# Mutating a minibinder against a WYL domain-containing protein

The target is a WYL domain-containing protein from Duncaniella.

Target sequence: MGVTRQIGDKPRHVVIDIDSTQAPYIESKPFHRSQKVEQRFDDGSIRISLKVVINNELVRLILGYGGHAEVIAPPELRVKVAESVIKAADRYRE

Starting binder: SEEREEAEAFVAKLRKVAREGNIRLLRFALRALRDYARSNPEFRDELRPVEAELLAALAEREREERRQ

Modelled complex:
């Protein structure tokens, strides 16, 4: 993830909540070698952290989890993902 | 610093939303800004003009929707 250098990009602290249905999969096959489980919640969901470059590859990966993943930090990534989610949702509105 | 770089990246993203965002995204961005300012009071003064930009953009989008 992020193997191609991009101008001005460096690894960032990214925090993502993963729901209980996907948490076991994410723990067994981490997004990135830097992945850590920061918290386990009573409902079986987890909060993970990564140190990764924020780029379109990361955004696509997160979006692939649909409603199972939520970006908590950093705030610009959270808004970037929200932008894509809102755009997609609007296309399906009747 | 990392905190400064984060704040700058966030401001840049919020300003892009002010230019290009629809009503739903503008409202989301306003909430995200307010949450960030509460958690990061050292950036509150810097974020105040960005909030004004988002509010102005939201008002404009709402006027455009009413004309359609």
């Amino acid at each position: 993830m992020g193997v191609t250098r991009q101008i001005g990009d460096k690894p960032r602290h990214v925090v993502i909540d993963i729901d209980s249905t996907q948490a076991p999969y994410i723990e067994s096959k981490p997004f990135h070698r830097s992945q850590k489980v920061e918290q386990r919640f009573d409902d079986g969901s987890i909060r993970i952290s990564l140190k990764v470059v924020i780029n379109n590859e990361l955004v696509r990966l997160i979006l692939g989890y649909g409603g199972h993943a939520e970006v908590i930090a950093p705030p610009e990534l959270r808004v970037k993902v929200a932008e894509s989610v809102i755009k997609a949702a609007d296309r399906y509105r009747e | 610093s990392e905190e400064r770089e984060e704040a700058e990246a966030f401001v840049a993203k919020l300003r892009k939303v002010a230019r290009e965002g629809n009503i739903r995204l503008l409202r989301f961005a306003l909430r995200a800004l307010r949450d960030y300012a509460r958690s990061n009071p050292e950036f509150r003064d810097e974020l105040r003009p960005v909030e004004a930009e988002l509010l102005a953009a939201l008002a404009e989008r709402e006027r455009e929707e009413r004309r359609q």

All structures and binding outcomes here are computed predictions, not laboratory measurements.

## Trial 1: Ala32Trp

If Ala32Trp went into the starting binder, would the complex be more or less stable?

Prediction: Much less stable. Ala32, on the binder's second helix, only grazes target Val79. With tryptophan, no reliable binding arrangement emerges, perhaps because its rings need too much room. The starting binder remains the working design.

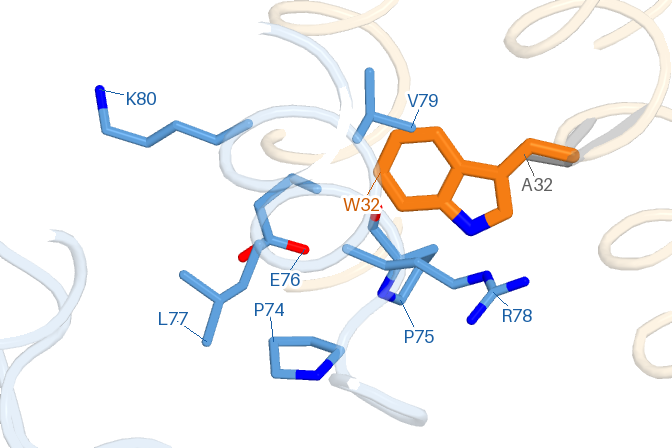
Ala32Trp overlaid on the earlier pose near target Pro75 and Val79, with the old side chain gray, the new one orange and target residues blue. Here and below, any dashes link polar atoms that lie close in one sampled model; the text goes by what most predictions agree on, which may be fewer bonds.

## Trial 2: Leu25Phe

Does Leu25Phe weaken the interaction with the target?

Prediction: Yes, severely. Leu25, also on the second helix, rests against target Glu83 and Ile86. Phenylalanine leaves the binder's placement uncertain, suggesting that a rigid ring cannot substitute for leucine's branched shape.

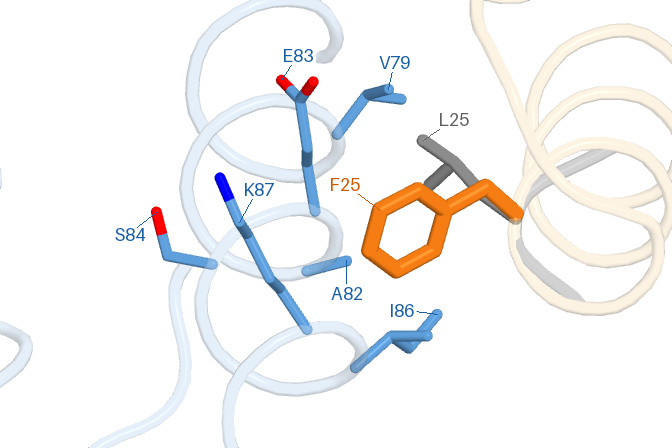
Leu25Phe overlaid on the earlier pose near target Glu83 and Ile86.

## Trial 3: Phe28Ile

Would a Phe28Ile variant beat the working design at binding?

Prediction: Probably not; it would fall short. Phe28, on the second helix, spans target Arg78, Val79 and Ala82, whereas isoleucine reaches only Ala82. The binder shifts, gaining contacts with target Asp9 and Pro75, but its Glu6 and Ala9 leave the target's Pro74–Glu76 stretch. The broad ring seems to help seat it.

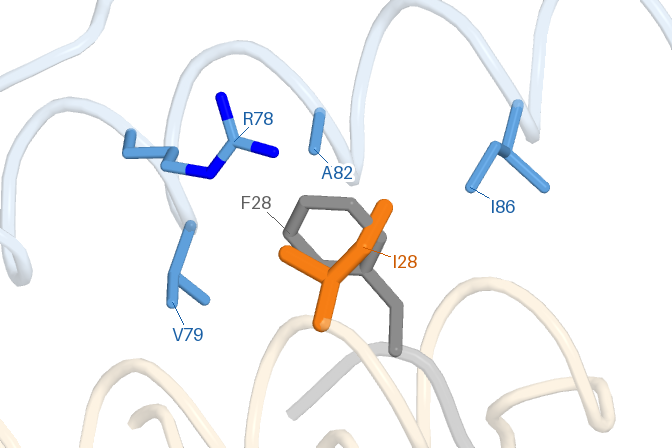
Phe28Ile with target Arg78, Val79 and Ala82.

## Trial 4: Asp45Gly

How does Asp45Gly rate as a modification to binding?

Prediction: Beneficial, most likely. Neither residue at this third-helix position keeps contact with the target. Elsewhere, binder Glu6 gains a salt bridge to target Arg12, but the contacts do not explain how. Asp45Gly joins the working design.

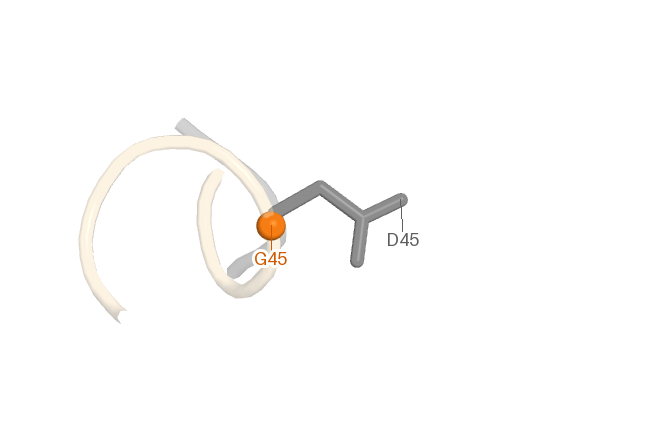
Asp45Gly, with no target residue near enough to draw.

## Trial 5: Glu6Val

Would Glu6Val make the complex more or less stable?

Prediction: Much less stable. Glu6, on the first helix, pairs with target Arg12 and lies against Pro74 and Pro75. Valine touches Arg12 but cannot pair with its charge, and loses both prolines. Binder Lys13 also approaches the similarly charged target Lys80.

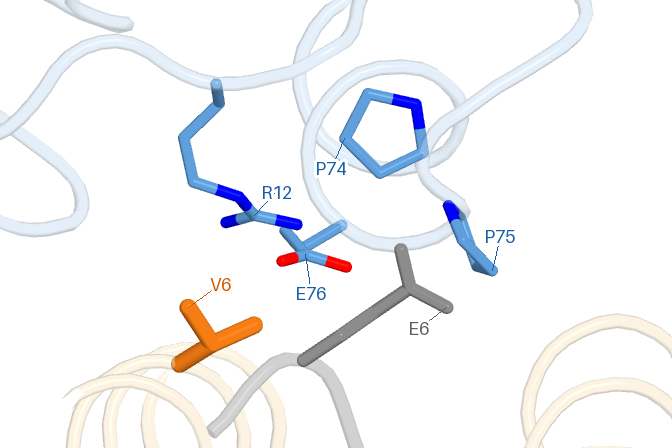
Glu6Val with target Arg12, Pro74 and Pro75.

## Trial 6: Val17Leu

Does Val17Leu loosen the binder's hold?

Prediction: Yes, it weakens the interaction. Val17, on the first helix, just brushes target Val79. Leucine meets both Val79 and Glu83, while binder Phe10 and Leu25 gain contacts with target Val79 and Lys87, respectively. These additions do not explain the decline, and Val17 stays.

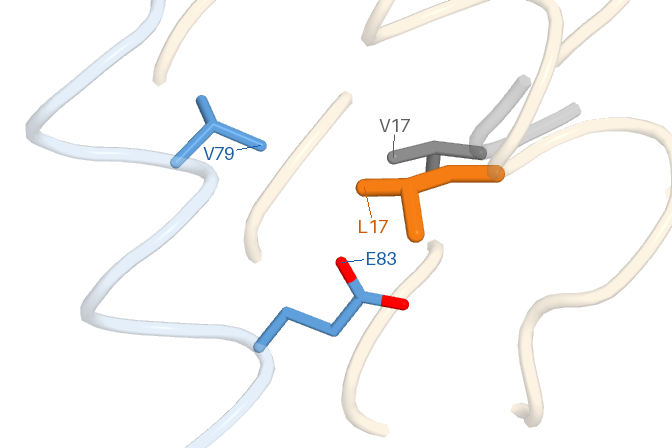
Val17Leu with target Val79 and Glu83.

## Trial 7: Tyr36Leu

If built, would Tyr36Leu outdo the working design?

Prediction: Probably not; it would fall far short. Tyr36, on the second helix, lies against target Pro75, and leucine yields no dependable docking. Aromatic rings often stack well on proline, which may be what leucine lacks.

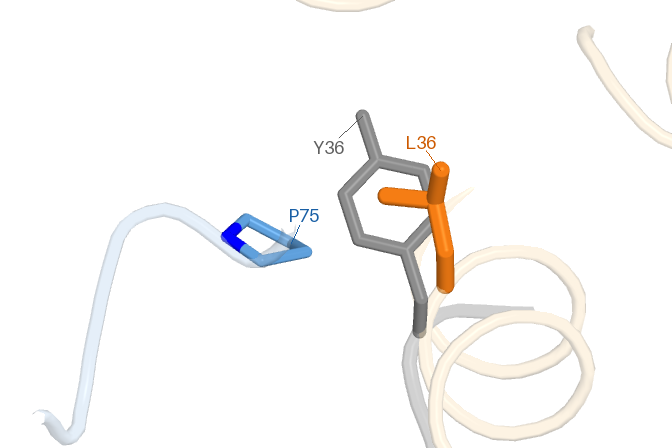
Tyr36Leu with target Pro75.

## Trial 8: Leu25Asp

How would you rate Leu25Asp for binding?

Prediction: Very harmful, most likely. The model cannot place this variant with confidence. Aspartate probably offers too little nonpolar surface to target Ile86 while bringing negative charge close to Glu83.

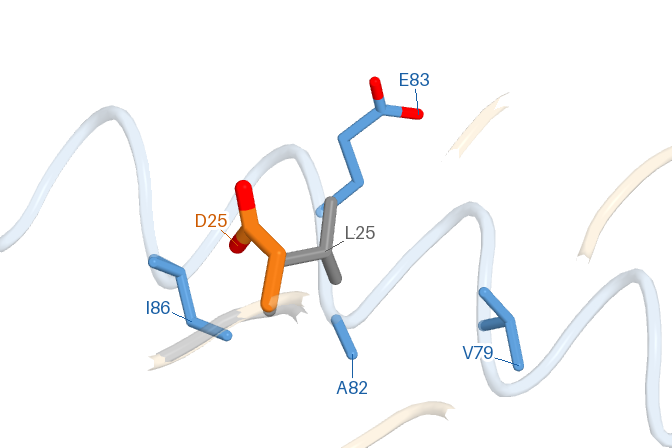
Leu25Asp overlaid on the earlier pose near target Glu83 and Ile86.

## Trial 9: Glu6Met

With Glu6Met, would the complex gain or lose stability?

Prediction: It would lose a great deal. Methionine is long and flexible like glutamate, yet the binder finds no convincing position. Reach alone appears insufficient beside target Arg12, Pro74 and Pro75.

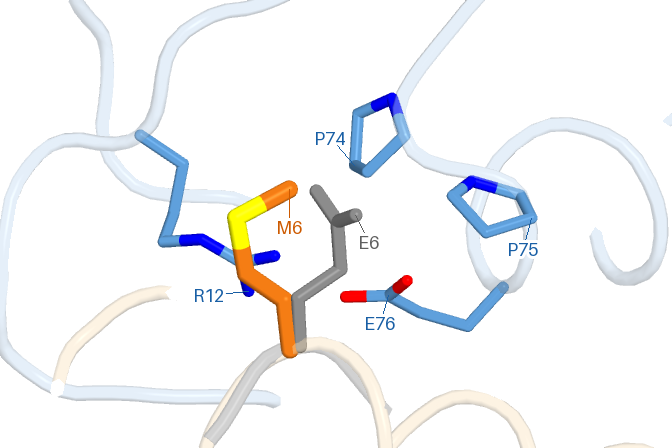
Glu6Met overlaid on the earlier pose near target Arg12, Pro74 and Pro75.

## Trial 10: Glu6Phe

Does Glu6Phe weaken the interaction?

Prediction: Yes, greatly. The ring touches target Arg12, but the salt bridge and both proline contacts disappear, and binder Ala9 leaves target Glu76. A new salt bridge from binder Lys16 to target Glu83 apparently cannot compensate.

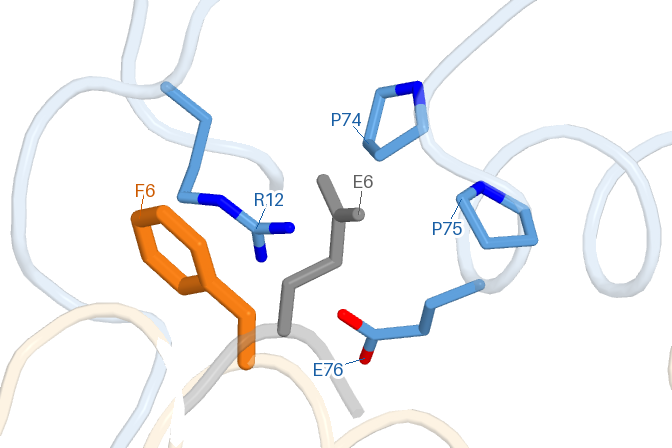
Glu6Phe with target Arg12, Pro74, Pro75 and Glu76.

## Trial 11: Glu6Tyr

Would a Glu6Tyr variant bind better than the working design?

Prediction: Probably not; it would trail far behind. Tyrosine likewise touches only target Arg12, and binder Lys16 again pairs with target Glu83. A hydroxyl on the ring restores neither glutamate's charge nor its proline contacts.

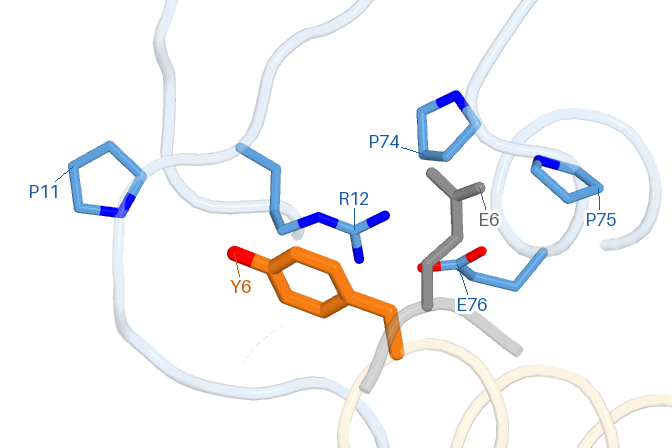
Glu6Tyr with target Arg12, Pro74 and Pro75.

## Trial 12: Leu25Phe

How does Leu25Phe rate now that the binder carries Gly45?

Prediction: Very harmful, most likely. Leucine's fit against target Glu83 and Ile86 again gives way to an uncertain arrangement. The distant glycine does not seem to make the ring any easier to accommodate.

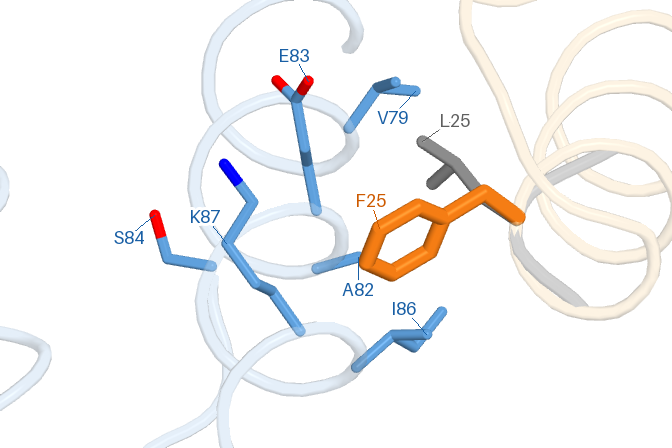
Leu25Phe overlaid on the earlier pose near target Glu83, Ile86 and Lys87.

## Trial 13: Leu25Asn

If Leu25Asn went in, would the complex be more or less stable?

Prediction: Much less stable. Asparagine is uncharged and roughly leucine-shaped, yet gives no trustworthy pose. Repulsion from target Glu83 therefore cannot explain every loss here; nonpolar contact with Ile86 probably matters.

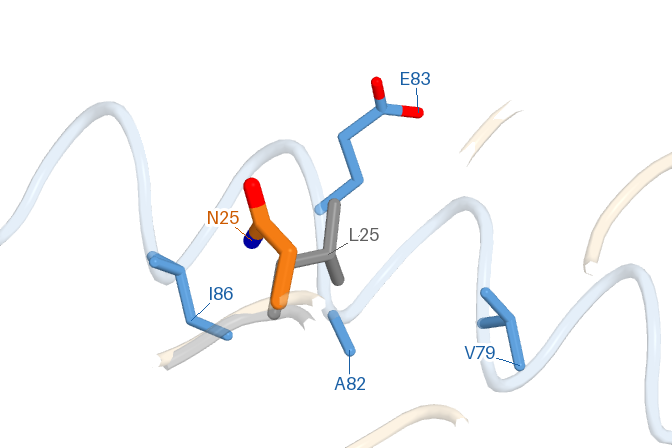
Leu25Asn overlaid on the earlier pose near target Glu83 and Ile86.

## Trial 14: Ala32Thr

Does Ala32Thr weaken the binder's grip?

Prediction: No, the interaction tightens. Where alanine only skims target Val79, threonine nestles against both Val79 and Pro75, plausibly filling a gap too small for tryptophan. The gain comes even though binder Glu6 loses its salt bridge to target Arg12. Ala32Thr joins Asp45Gly in the working design.

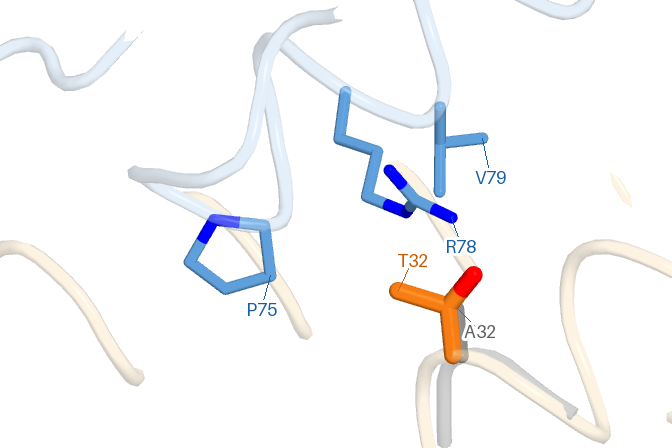
Ala32Thr with target Pro75, Arg78 and Val79.

## Trial 15: Phe10Tyr

Would Phe10Tyr beat the working design at binding?

Prediction: Probably not; it would fall short. Either ring at this first-helix position contacts target Pro75 and Glu76, but with tyrosine, binder Thr32 loses Pro75. The added hydroxyl may disturb the close fit around that proline.

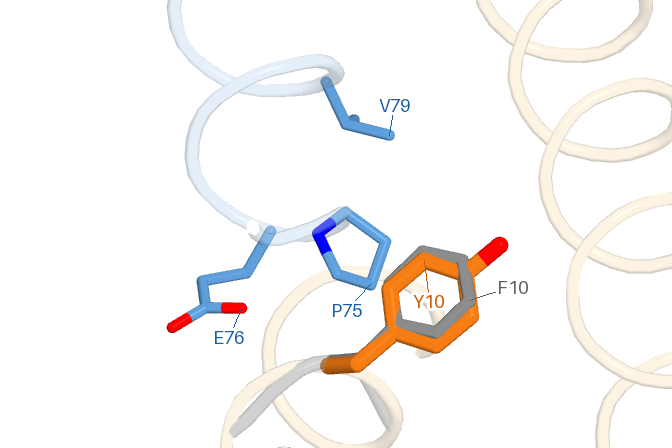
Phe10Tyr with target Pro75, Glu76 and Val79.

## Trial 16: Leu25Glu

How should Leu25Glu be rated for binding?

Prediction: Very harmful, most likely. Glutamate reaches farther than aspartate but also leaves the docking unresolved. It presumably makes a poor partner for both nonpolar Ile86 and acidic Glu83 on the target.

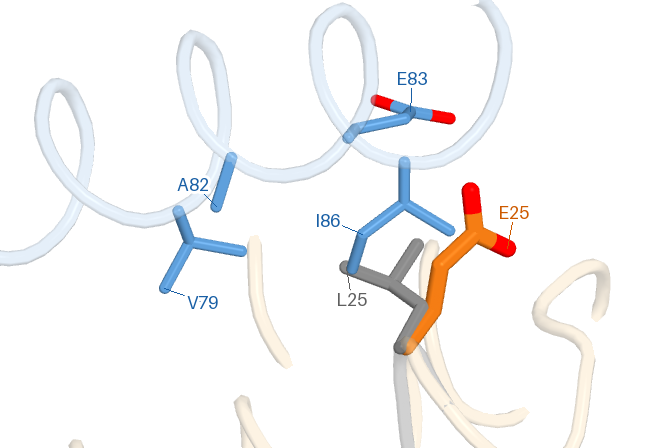
Leu25Glu overlaid on the earlier pose near target Glu83 and Ile86.

## Trial 17: Tyr36Met

Would Tyr36Met leave the complex more or less stable?

Prediction: Much less stable. Methionine makes only glancing contact with target Pro75, where tyrosine sits snugly. Together with the leucine result, this suggests that a flat ring matters more than hydrophobicity alone.

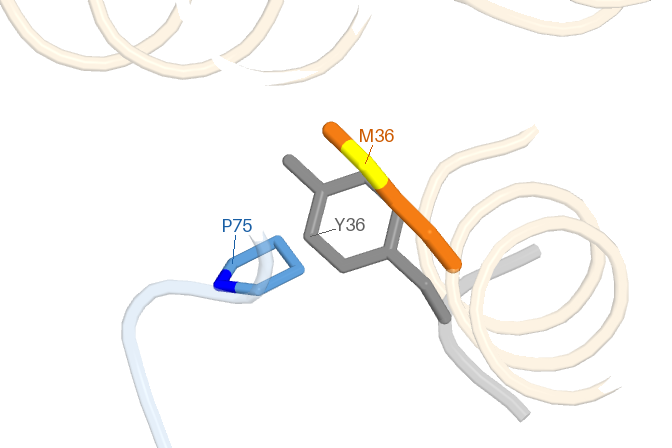
Tyr36Met with target Pro75.

## The resulting design

The best design carries Ala32Thr+Asp45Gly. It is predicted to bind far better than the starting binder, with a confidently modelled interface.

Final binder: SEEREEAEAFVAKLRKVAREGNIRLLRFALRTLRDYARSNPEFRGELRPVEAELLAALAEREREERRQ

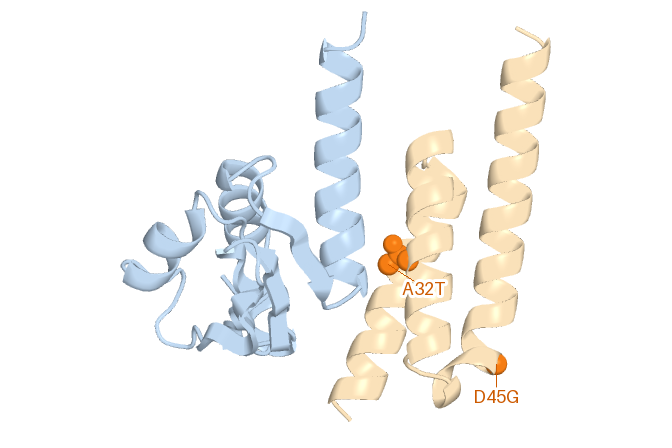
The final complex, with the target pale blue, the binder pale orange and the Ala32Thr and Asp45Gly positions shown as orange spheres.

## What this target wants from a binder

The predictions favor close-fitting side chains from the binder's first two helices along the target helix running from Pro75 to Asp90. Around target Pro75, they favor Phe10, Tyr36 and the compact Thr32. Farther along, Phe28 covers target Arg78, Val79 and Ala82, and Leu25 meets Glu83 and Ile86.

Binder position 6 prefers glutamate to every uncharged replacement tried. Its contacts with target Pro74 and Pro75 persist in the final design, whereas its bridge to Arg12 appears dispensable. Glycine is favored at binder position 45, for reasons the contacts leave open.

Other polar contacts remain untested. Binder Glu2, Glu5, Lys13 and Arg24 form salt bridges with target Lys51, Lys10, Glu83 and Asp90, respectively, and binder Asn22 hydrogen-bonds to Asp90.

On the binder, the predictions argue against polar residues or phenylalanine at 25, swapping the rings at 28 and 36 for aliphatic chains, tryptophan at 32 and tyrosine at 10. Leucine at 17 also loses out despite touching more of the target, so added contact alone is a poor guide.